# Nanobody variants against a Nocardia DUF1876 protein

The starting design is a nanobody that lies along a strand of its target, a DUF1876 domain-containing protein from Nocardia, and reaches across the neighbouring helix. All structures and binding outcomes here come from prediction, and none is measured.

Target sequence: MTIDADAFLATRRLRIGDSDVHVTIGVPHRRGSTEDVQYCCNIAIDGLSTDPVRLQAISPSVGQTLEIALSAVTQRLDVGVNDFLADAHLGSPARTR

Starting design: QVQLVESGGGLVQAGGSLRLSCAASGFTVSSYTMGWYRQAPGKQRELVAAINSDGGLLYADFVEGRFTISRGNAKNTVYLQMNSLSVEDTAVYYCATGTSRKFPRGFAYWGQGTQVTVSS

Predicted structure:
């Protein structure tokens, strides 16, 4: 499976004040044993400050893991979920043709 | 009414382990998001780990699998198991709770903190 097609679930560029902020929410990936399956989602926020932000959301479900990731991003940026998602670029760069 | 009391900090050699505890009163820890934060001298307070009411987890990447947040519902307590400690982990560690079942915009209640000091 190509990494670029599944490298991220969503990216968004925002202007906050005079700063260009870039957010990446990774595709949840499976980890753990068959009895204790967990989904892990990497979160990156760059340009909000001089220090990059890197977080990891983990739960036993894909949906919950994505909810955690969105909550962590929107809280940190102080933006609403609908506003964040309205201009987000979703998923794979190779979905067309 | 709401109180959070951290314990388990102390002096430990690099490579060692500590388990922090956060005893809660005035609310049920399983009903709200609980978090651990830390603050080193001259630095901003930063998230270490959080656990929501459904058991979902959030970790800072510097944790690198070394720390585990967990909840002991029978004792109304939240834990942070810290392994493979390094000097970079030296900080005051704070327990916090939000007012929401999901990861909140901010945490409303904080403990007094417990000092963790890692010597080389």
């Amino acid at each position: 499976m190509t990494i670029d097609a599944d490298a991220f679930l969503a990216t968004r560029r925002l202007r906050i004040g005079d700063s260009d902020v870039h957010v990446t929410i990774g595709v949840p990936h499976r980890r753990g044993s068959t009895e204790d399956v967990q989904y892990c989602c990497n979160i990156a926020i760059d340009g909000l400050s001089t220090d990059p932000v890197r977080l990891q959301a983990i739960s036993p479900s894909v949906g919950q893991t994505l909810e955690i990731a969105l909550s962590a991003v929107t809280q940190r940026l102080d933006v609403g979920v609908n506003d964040f998602l309205a201009d987000a670029h979703l998923g794979s760069p190779a979905r067309t043709r | 009414q709401v109180q959070l009391v951290e314990s388990g900090g102390g002096l430990v050699q690099a490579g060692g382990s500590l388990r922090l505890s956060c005893a809660a009163s005035g609310f049920t820890v399983s009903s709200y998001t609980m978090g651990w934060y830390r603050q080193a001298p001259g630095k901003q307070r930063e998230l270490v780990a959080a656990i929501n009411s459904d058991g979902g987890l959030l970790y800072a990447d510097f944790v690198e699998g070394r720390f585990t947040i967990s909840r002991g519902n029978a004792k109304n307590t939240v834990y942070l198991q810290m392994n493979s400690l390094s000097v970079e982990d030296t900080a005051v560690y704070y327990c916090a709770t939000g007012t929401s079942r999901k990861f909140p915009r901010g945490f409303a209640y904080w403990g007094q903190g417990t000092q963790v000091t890692v010597s080389s």

Residues are numbered sequentially along each chain, without an antibody scheme. Binder Leu57, Tyr59 and Asp61 form backbone hydrogen bonds with target Ile58, Gln56 and Arg54, respectively, and binder Leu58 sits between strand and helix. In CDR3, Lys102 forms a salt bridge with target Glu67, Phe103 rests on target Ile68, and Pro104 and Arg105 make backbone hydrogen bonds with target Gln75. Each design is made from the best so far, called the template.

## CDR2 between strand and helix

N52S+L58W+Y59W alters three CDR2 residues. Asn52 grazes target Gln64 and Ile68, Leu58 rests against target Ala57, Ile68 and Ala72, and Tyr59 lies on target Ile58. Against the template, predicted binding is judged far worse. No reliable pose emerges. Two tryptophans may crowd the strand, but the mutations cannot be separated.

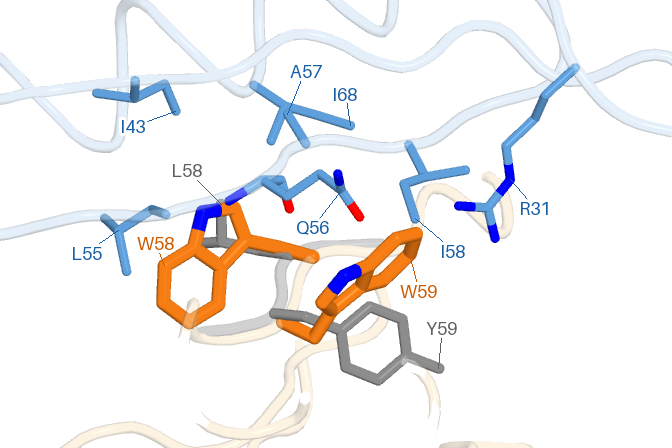
L58W and Y59W on the template's pose, with old side chains gray, new ones orange and target residues, including Ala57, Ile58 and Ile68, blue. The close-ups each come from a single predicted structure, whose polar contacts are dashed; the text goes by what most predictions agree on, which may be fewer bonds.

G56V adds a branched side chain where binder Gly56 skims target Ile58, Ser59, Gln64 and Ile68. Interaction is predicted to be strongly disfavoured. The binder's placement becomes uncertain, perhaps because the loop needs glycine's small size or backbone freedom.

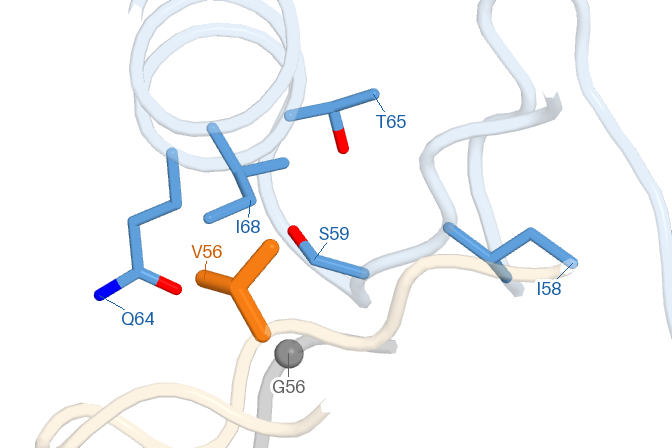
G56V beside target Ile58, Ser59, Gln64 and Ile68.

L58N puts an amide where the binder's leucine meets target Ala57, Ile68 and Ala72. The modelled change sharply reduces affinity, leaving no dependable complex. Asparagine is close to leucine in size, so its polarity is the likely cost on this nonpolar patch.

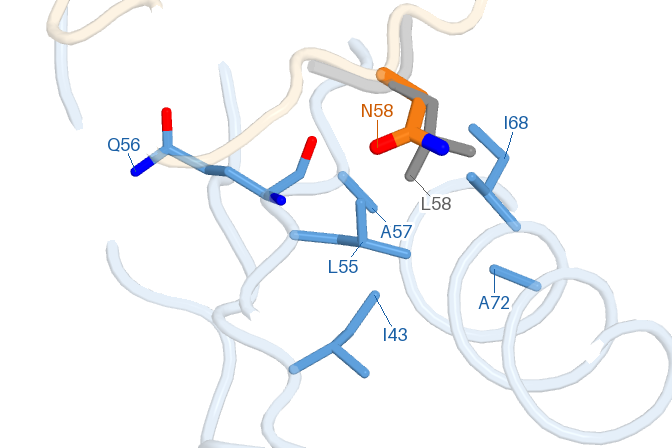
L58N on the template's pose, near target Ala57, Ile68 and Ala72.

D54L+L58Q+F103V changes binder Asp54, which brushes target Gln64, along with Leu58 and Phe103, which both touch target Ile68. Computed binding is much worse, and the pose is unresolved. A polar residue at position 58 could be enough to explain this, though the other mutations may contribute.

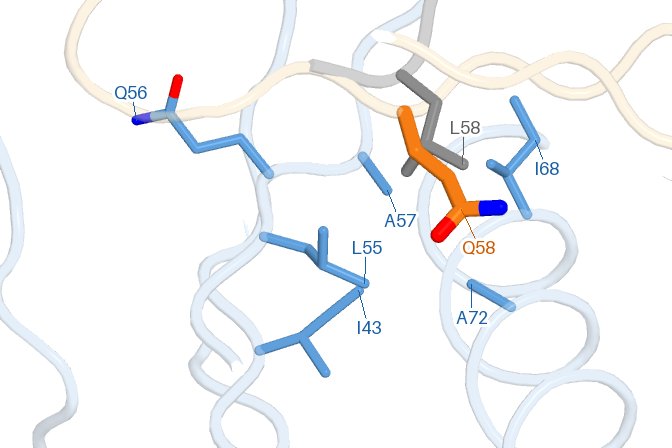
L58Q among target Leu55, Ala57, Ile68 and Ala72.

G56L places leucine at the binder glycine next to target Ser59 and Gln64. Interaction is expected to be heavily disfavoured. As with valine, no convincing pose forms, suggesting that added hydrophobic surface cannot make up for losing glycine.

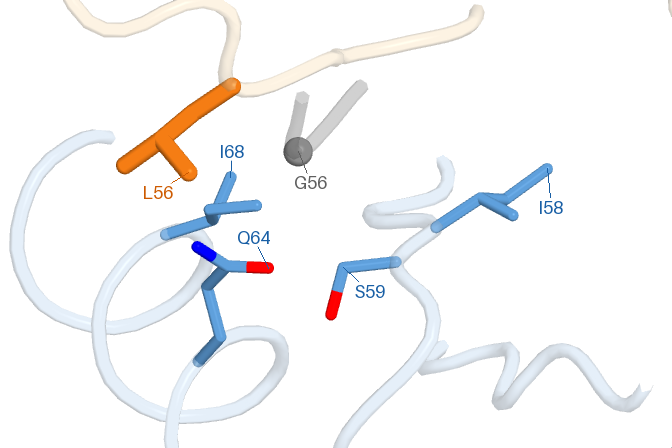
G56L beside target Ile58, Ser59, Gln64 and Ile68.

L58F substitutes an aromatic ring for the leucine facing target Ala57, Ile68 and Ala72. The predicted result is a large loss of affinity, with no settled pose. Hydrophobicity alone seems insufficient, and a broad, flat ring may fit less well than leucine's forked tip.

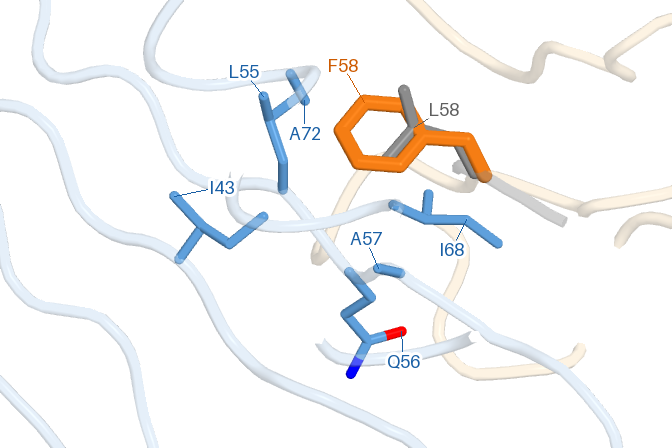
L58F among target Leu55, Ala57, Ile68 and Ala72.

## The helix face and adjoining patch

R105D reverses the charge of binder Arg105, whose contact is a backbone hydrogen bond with target Gln75. Predicted binding is better, and this design becomes the template. Asp105 now lies against target Gln75. Removing a positive charge near target Arg76 may help, although no salt bridge to it appears.

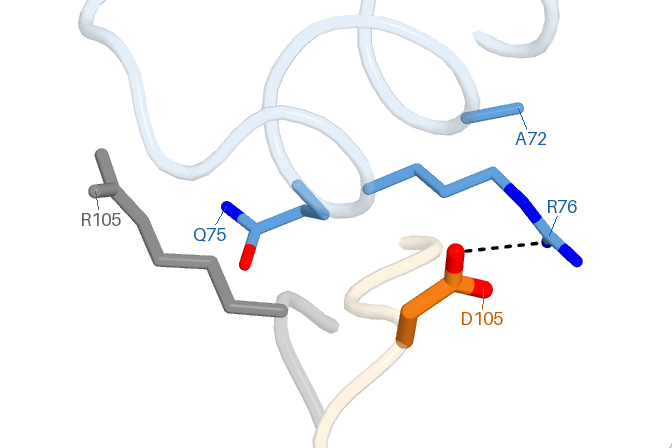
R105D near target Ala72, Gln75 and Arg76, with the old binder overlaid on the new pose.

L58K introduces a charge at binder Leu58, which in this template touches target Leu55 as well as Ala57, Ile68 and Ala72. Interaction is computed to be strongly disfavoured. No trustworthy pose remains, probably because burying a charge among nonpolar residues is costly.

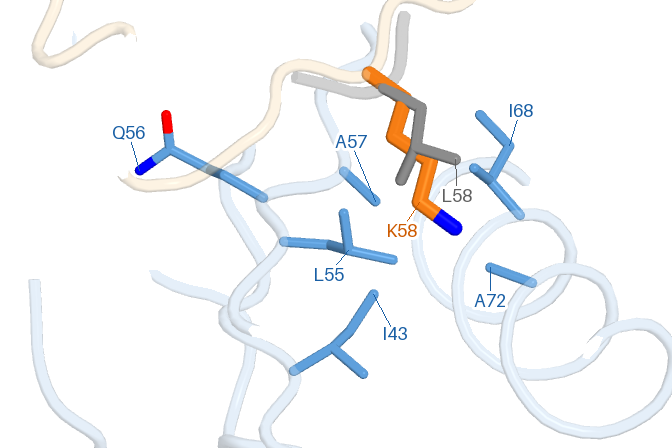
L58K on the template's pose, near target Leu55, Ala57, Ile68 and Ala72.

D54E+F103T+D105Y changes three binder residues facing the helix: Asp54 grazes target Gln64, Phe103 covers target Ile68, and Asp105 meets target Gln75. The combination is predicted to enhance affinity, and all three mutations enter the template. The longer Glu54 hydrogen-bonds to target Gln64, despite sitting near the like-charged target Glu67. Thr103 settles against target Gln75, while Tyr105 spreads over target Ala72, Gln75 and Arg76. The extra reach and broader packing plausibly help, but no single mutation can be credited.

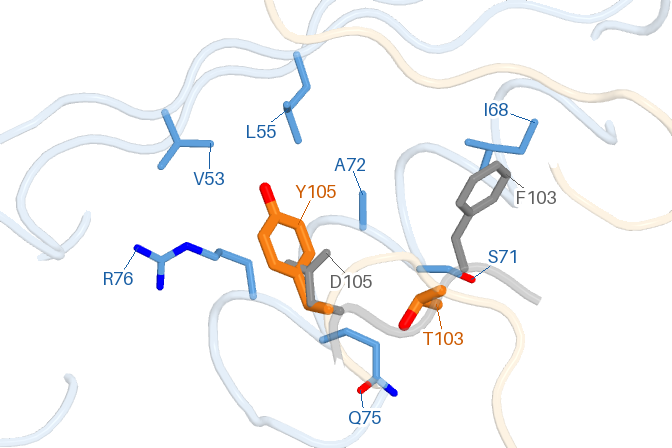
D105Y and F103T with target Ile68, Ala72, Gln75 and Arg76.

## The strand edge and the start of the helix

L58Y sets a phenol ring where the binder's leucine contacts target Leu55, Ala57, Ile68 and Ala72. Modelled binding is far worse than the template's. Tyr58 keeps those neighbours and hydrogen-bonds to the backbone of target Ile68. Binder Lys102 also gains a salt bridge to target Glu67, and binder Thr103 a hydrogen bond to target Gln75. These contacts do not explain the loss.

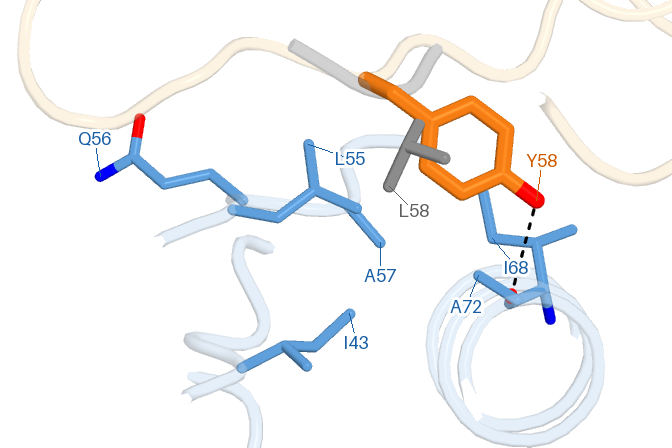
L58Y among target Leu55, Ala57, Ile68 and Ala72.

L58G removes the binder side chain from that same patch. Interaction is predicted to be greatly disfavoured. The binder has no clear placement, presumably because the nonpolar link between strand and helix is gone.

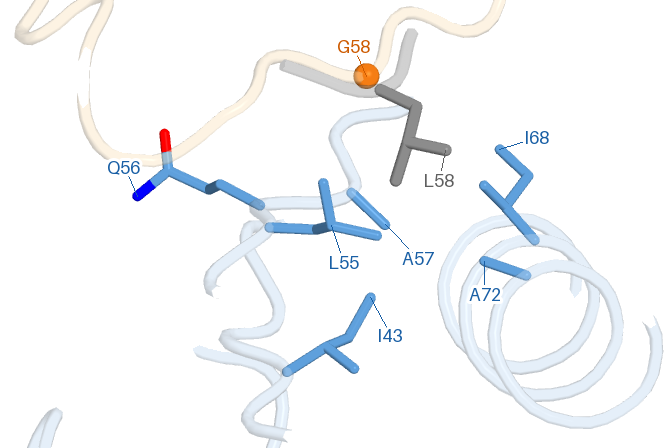
L58G on the template's pose, near target Leu55, Ala57, Ile68 and Ala72.

E54D+G56Y+L58I shortens the acid bonded to target Gln64, enlarges the glycine beside target Ser59, and moves the branch of the leucine spanning strand and helix. Computed affinity falls steeply. Asp54 has no stable contact, Tyr56 lies against target Ser59, Pro60, Gln64 and Ile68, and binder Ile58 misses target Ala72. Either the lost contacts or the glycine replacement could be responsible.

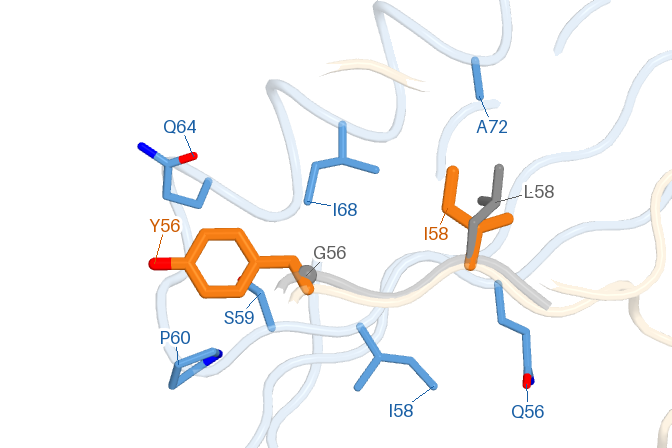
L58I and G56Y with target Ser59, Pro60, Gln64, Ile68 and Ala72.

L58Y+T103K+Y105M changes binder Leu58 on the nonpolar patch, together with Thr103 and Tyr105, which both touch target Gln75. Predicted binding is judged much worse, and no credible complex forms. L58Y is already damaging alone, so the effect of the CDR3 mutations remains unknown.

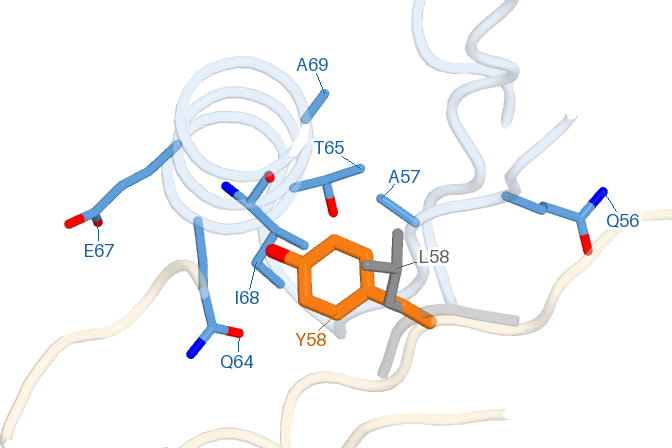
L58Y on the template's pose, near target Ala57, Gln64 and Ile68.

E54S+G56Y+L58H replaces binder Glu54 and Gly56, both next to target Gln64, and Leu58 on the nonpolar patch. Interaction is expected to be severely disfavoured. The pose is indeterminate, plausibly because losing glycine compounds the cost of a polar ring at position 58.

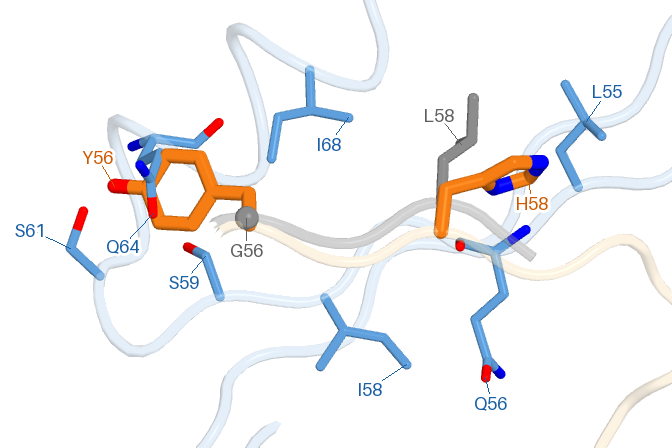
L58H and G56Y on the template's pose, near target Leu55, Ser59, Gln64 and Ile68.

G56Y alone replaces the glycine that lightly contacts target Ile58, Ser59, Gln64 and Ile68. The mutation greatly reduces predicted affinity. Tyr56 presses against target Ser59, Pro60, Gln64 and Ile68 and hydrogen-bonds to that glutamine, so the contacts offer no explanation. Together with valine and leucine, it suggests that a bulky residue here strains the loop or hinders its approach.

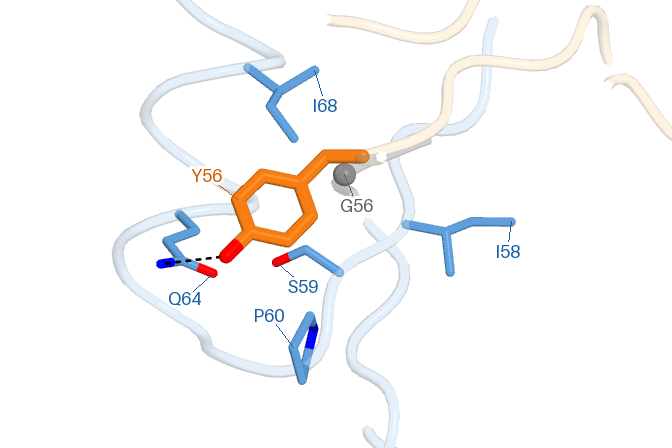
G56Y beside target Ser59, Pro60, Gln64 and Ile68.

## CDR2 and CDR3 along the helix

G56I+Y59F+Y105L alters binder Gly56 near target Gln64, Tyr59 on the target strand, and Tyr105 over target Ala72, Gln75 and Arg76. Computed binding is far worse, with no well-defined pose. The other glycine substitutions make G56I the leading suspect, though it is not isolated here.

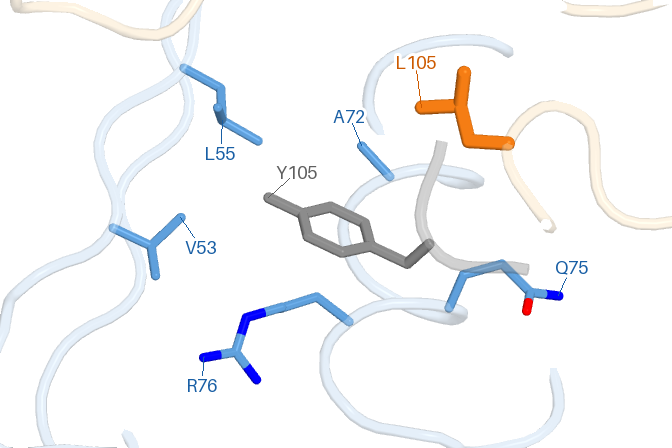
Y105L on the template's pose, near target Ala72, Gln75 and Arg76.

E54R+G56Y+T103V reverses the charge bonded to target Gln64, replaces the nearby glycine, and removes the hydroxyl of the threonine on target Gln75. Interaction is modelled as strongly disfavoured. Binder Arg54 keeps a hydrogen bond to target Gln64, Tyr56 covers target Ser59, Pro60, Gln64 and Ile68, and Val103 makes no lasting contact. G56Y could account for the loss by itself.

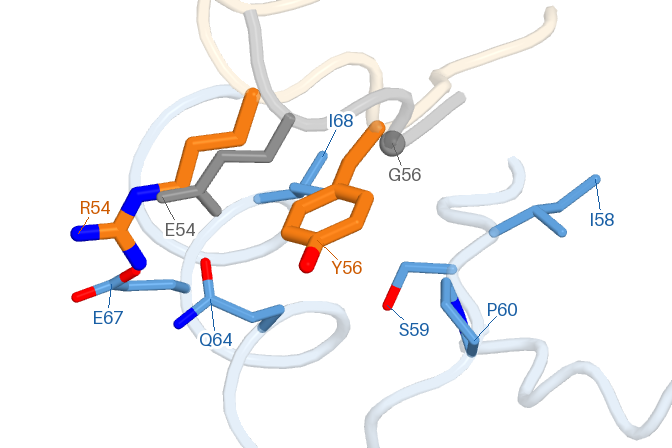
G56Y and E54R with target Ser59, Pro60, Gln64 and Glu67.

L57I+R101T+Y105R changes binder Leu57, backbone-paired with target Ile58; Arg101, which has no consistent partner; and Tyr105 on the helix. Predicted affinity drops sharply. Ile57 keeps the backbone bond and Thr101 remains unengaged. Arg105 forms a salt bridge with target Asp78, which may be a poor exchange for tyrosine's packing, although the other mutations could matter.

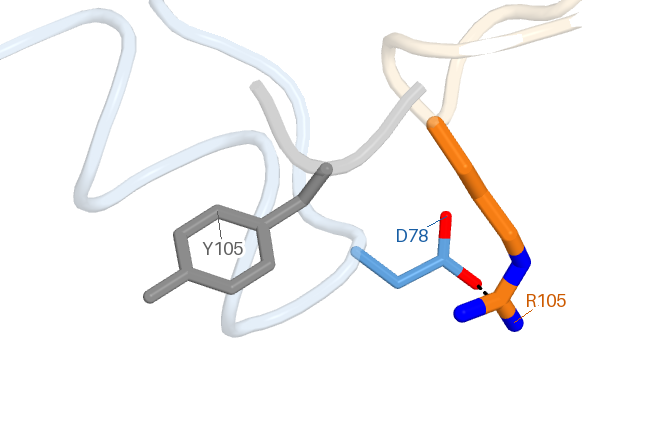
Y105R near target Asp78, with the old binder overlaid on the new pose.

T103N exchanges the binder threonine resting on target Gln75 for another small polar residue. Predicted binding is about equivalent, and the template stays. Asn103 touches the same glutamine, which probably explains the tolerance.

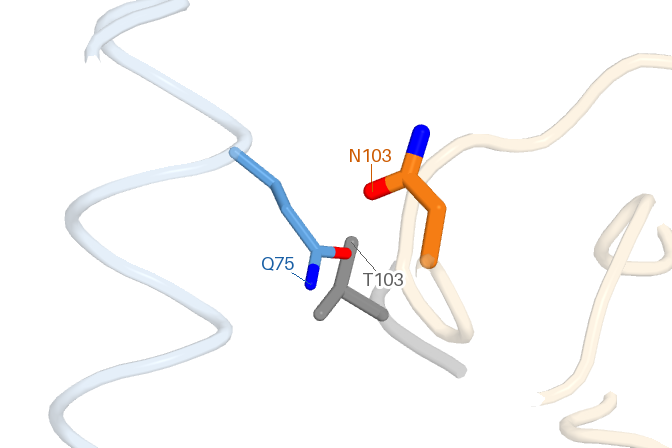
T103N near target Gln75, with the old binder overlaid on the new pose.

## The whole interface

The best design carries D54E+F103T+R105Y relative to the start and ranks far above it in predicted binding. Its interface is modelled with moderate confidence.

Final design: QVQLVESGGGLVQAGGSLRLSCAASGFTVSSYTMGWYRQAPGKQRELVAAINSEGGLLYADFVEGRFTISRGNAKNTVYLQMNSLSVEDTAVYYCATGTSRKTPYGFAYWGQGTQVTVSS

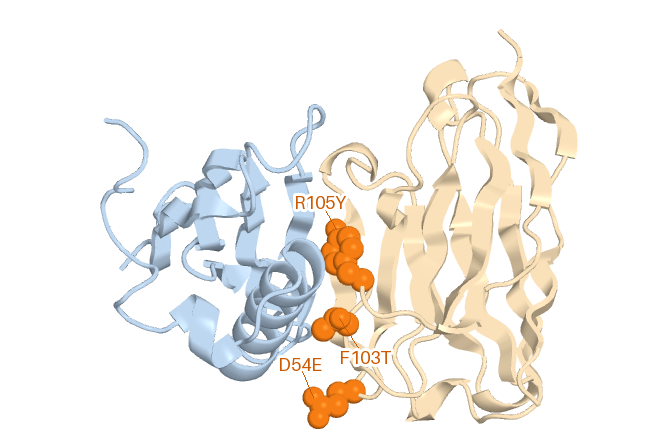
The final complex, with the target pale blue, the binder pale orange and side chains that differ from the start as orange spheres.

The predictions favour a binder that pairs with the target strand through the backbones of Leu57, Tyr59 and Asp61, with framework Leu47 resting on target Leu55. They favour glycine at binder position 56 and leucine at 58, where it covers target Leu55, Ala57, Ile68 and Ala72. Along the helix, the preferred combination is Glu54 reaching target Gln64, a small polar threonine or asparagine at 103, and Tyr105 lying across target Ala72, Gln75 and Arg76.

They argue against bulky side chains at binder position 56, against polar, charged, aromatic or absent ones at 58, and more tentatively against arginine at 105. Extra contacts at 56 or 58 do not compensate for replacing the glycine or the leucine.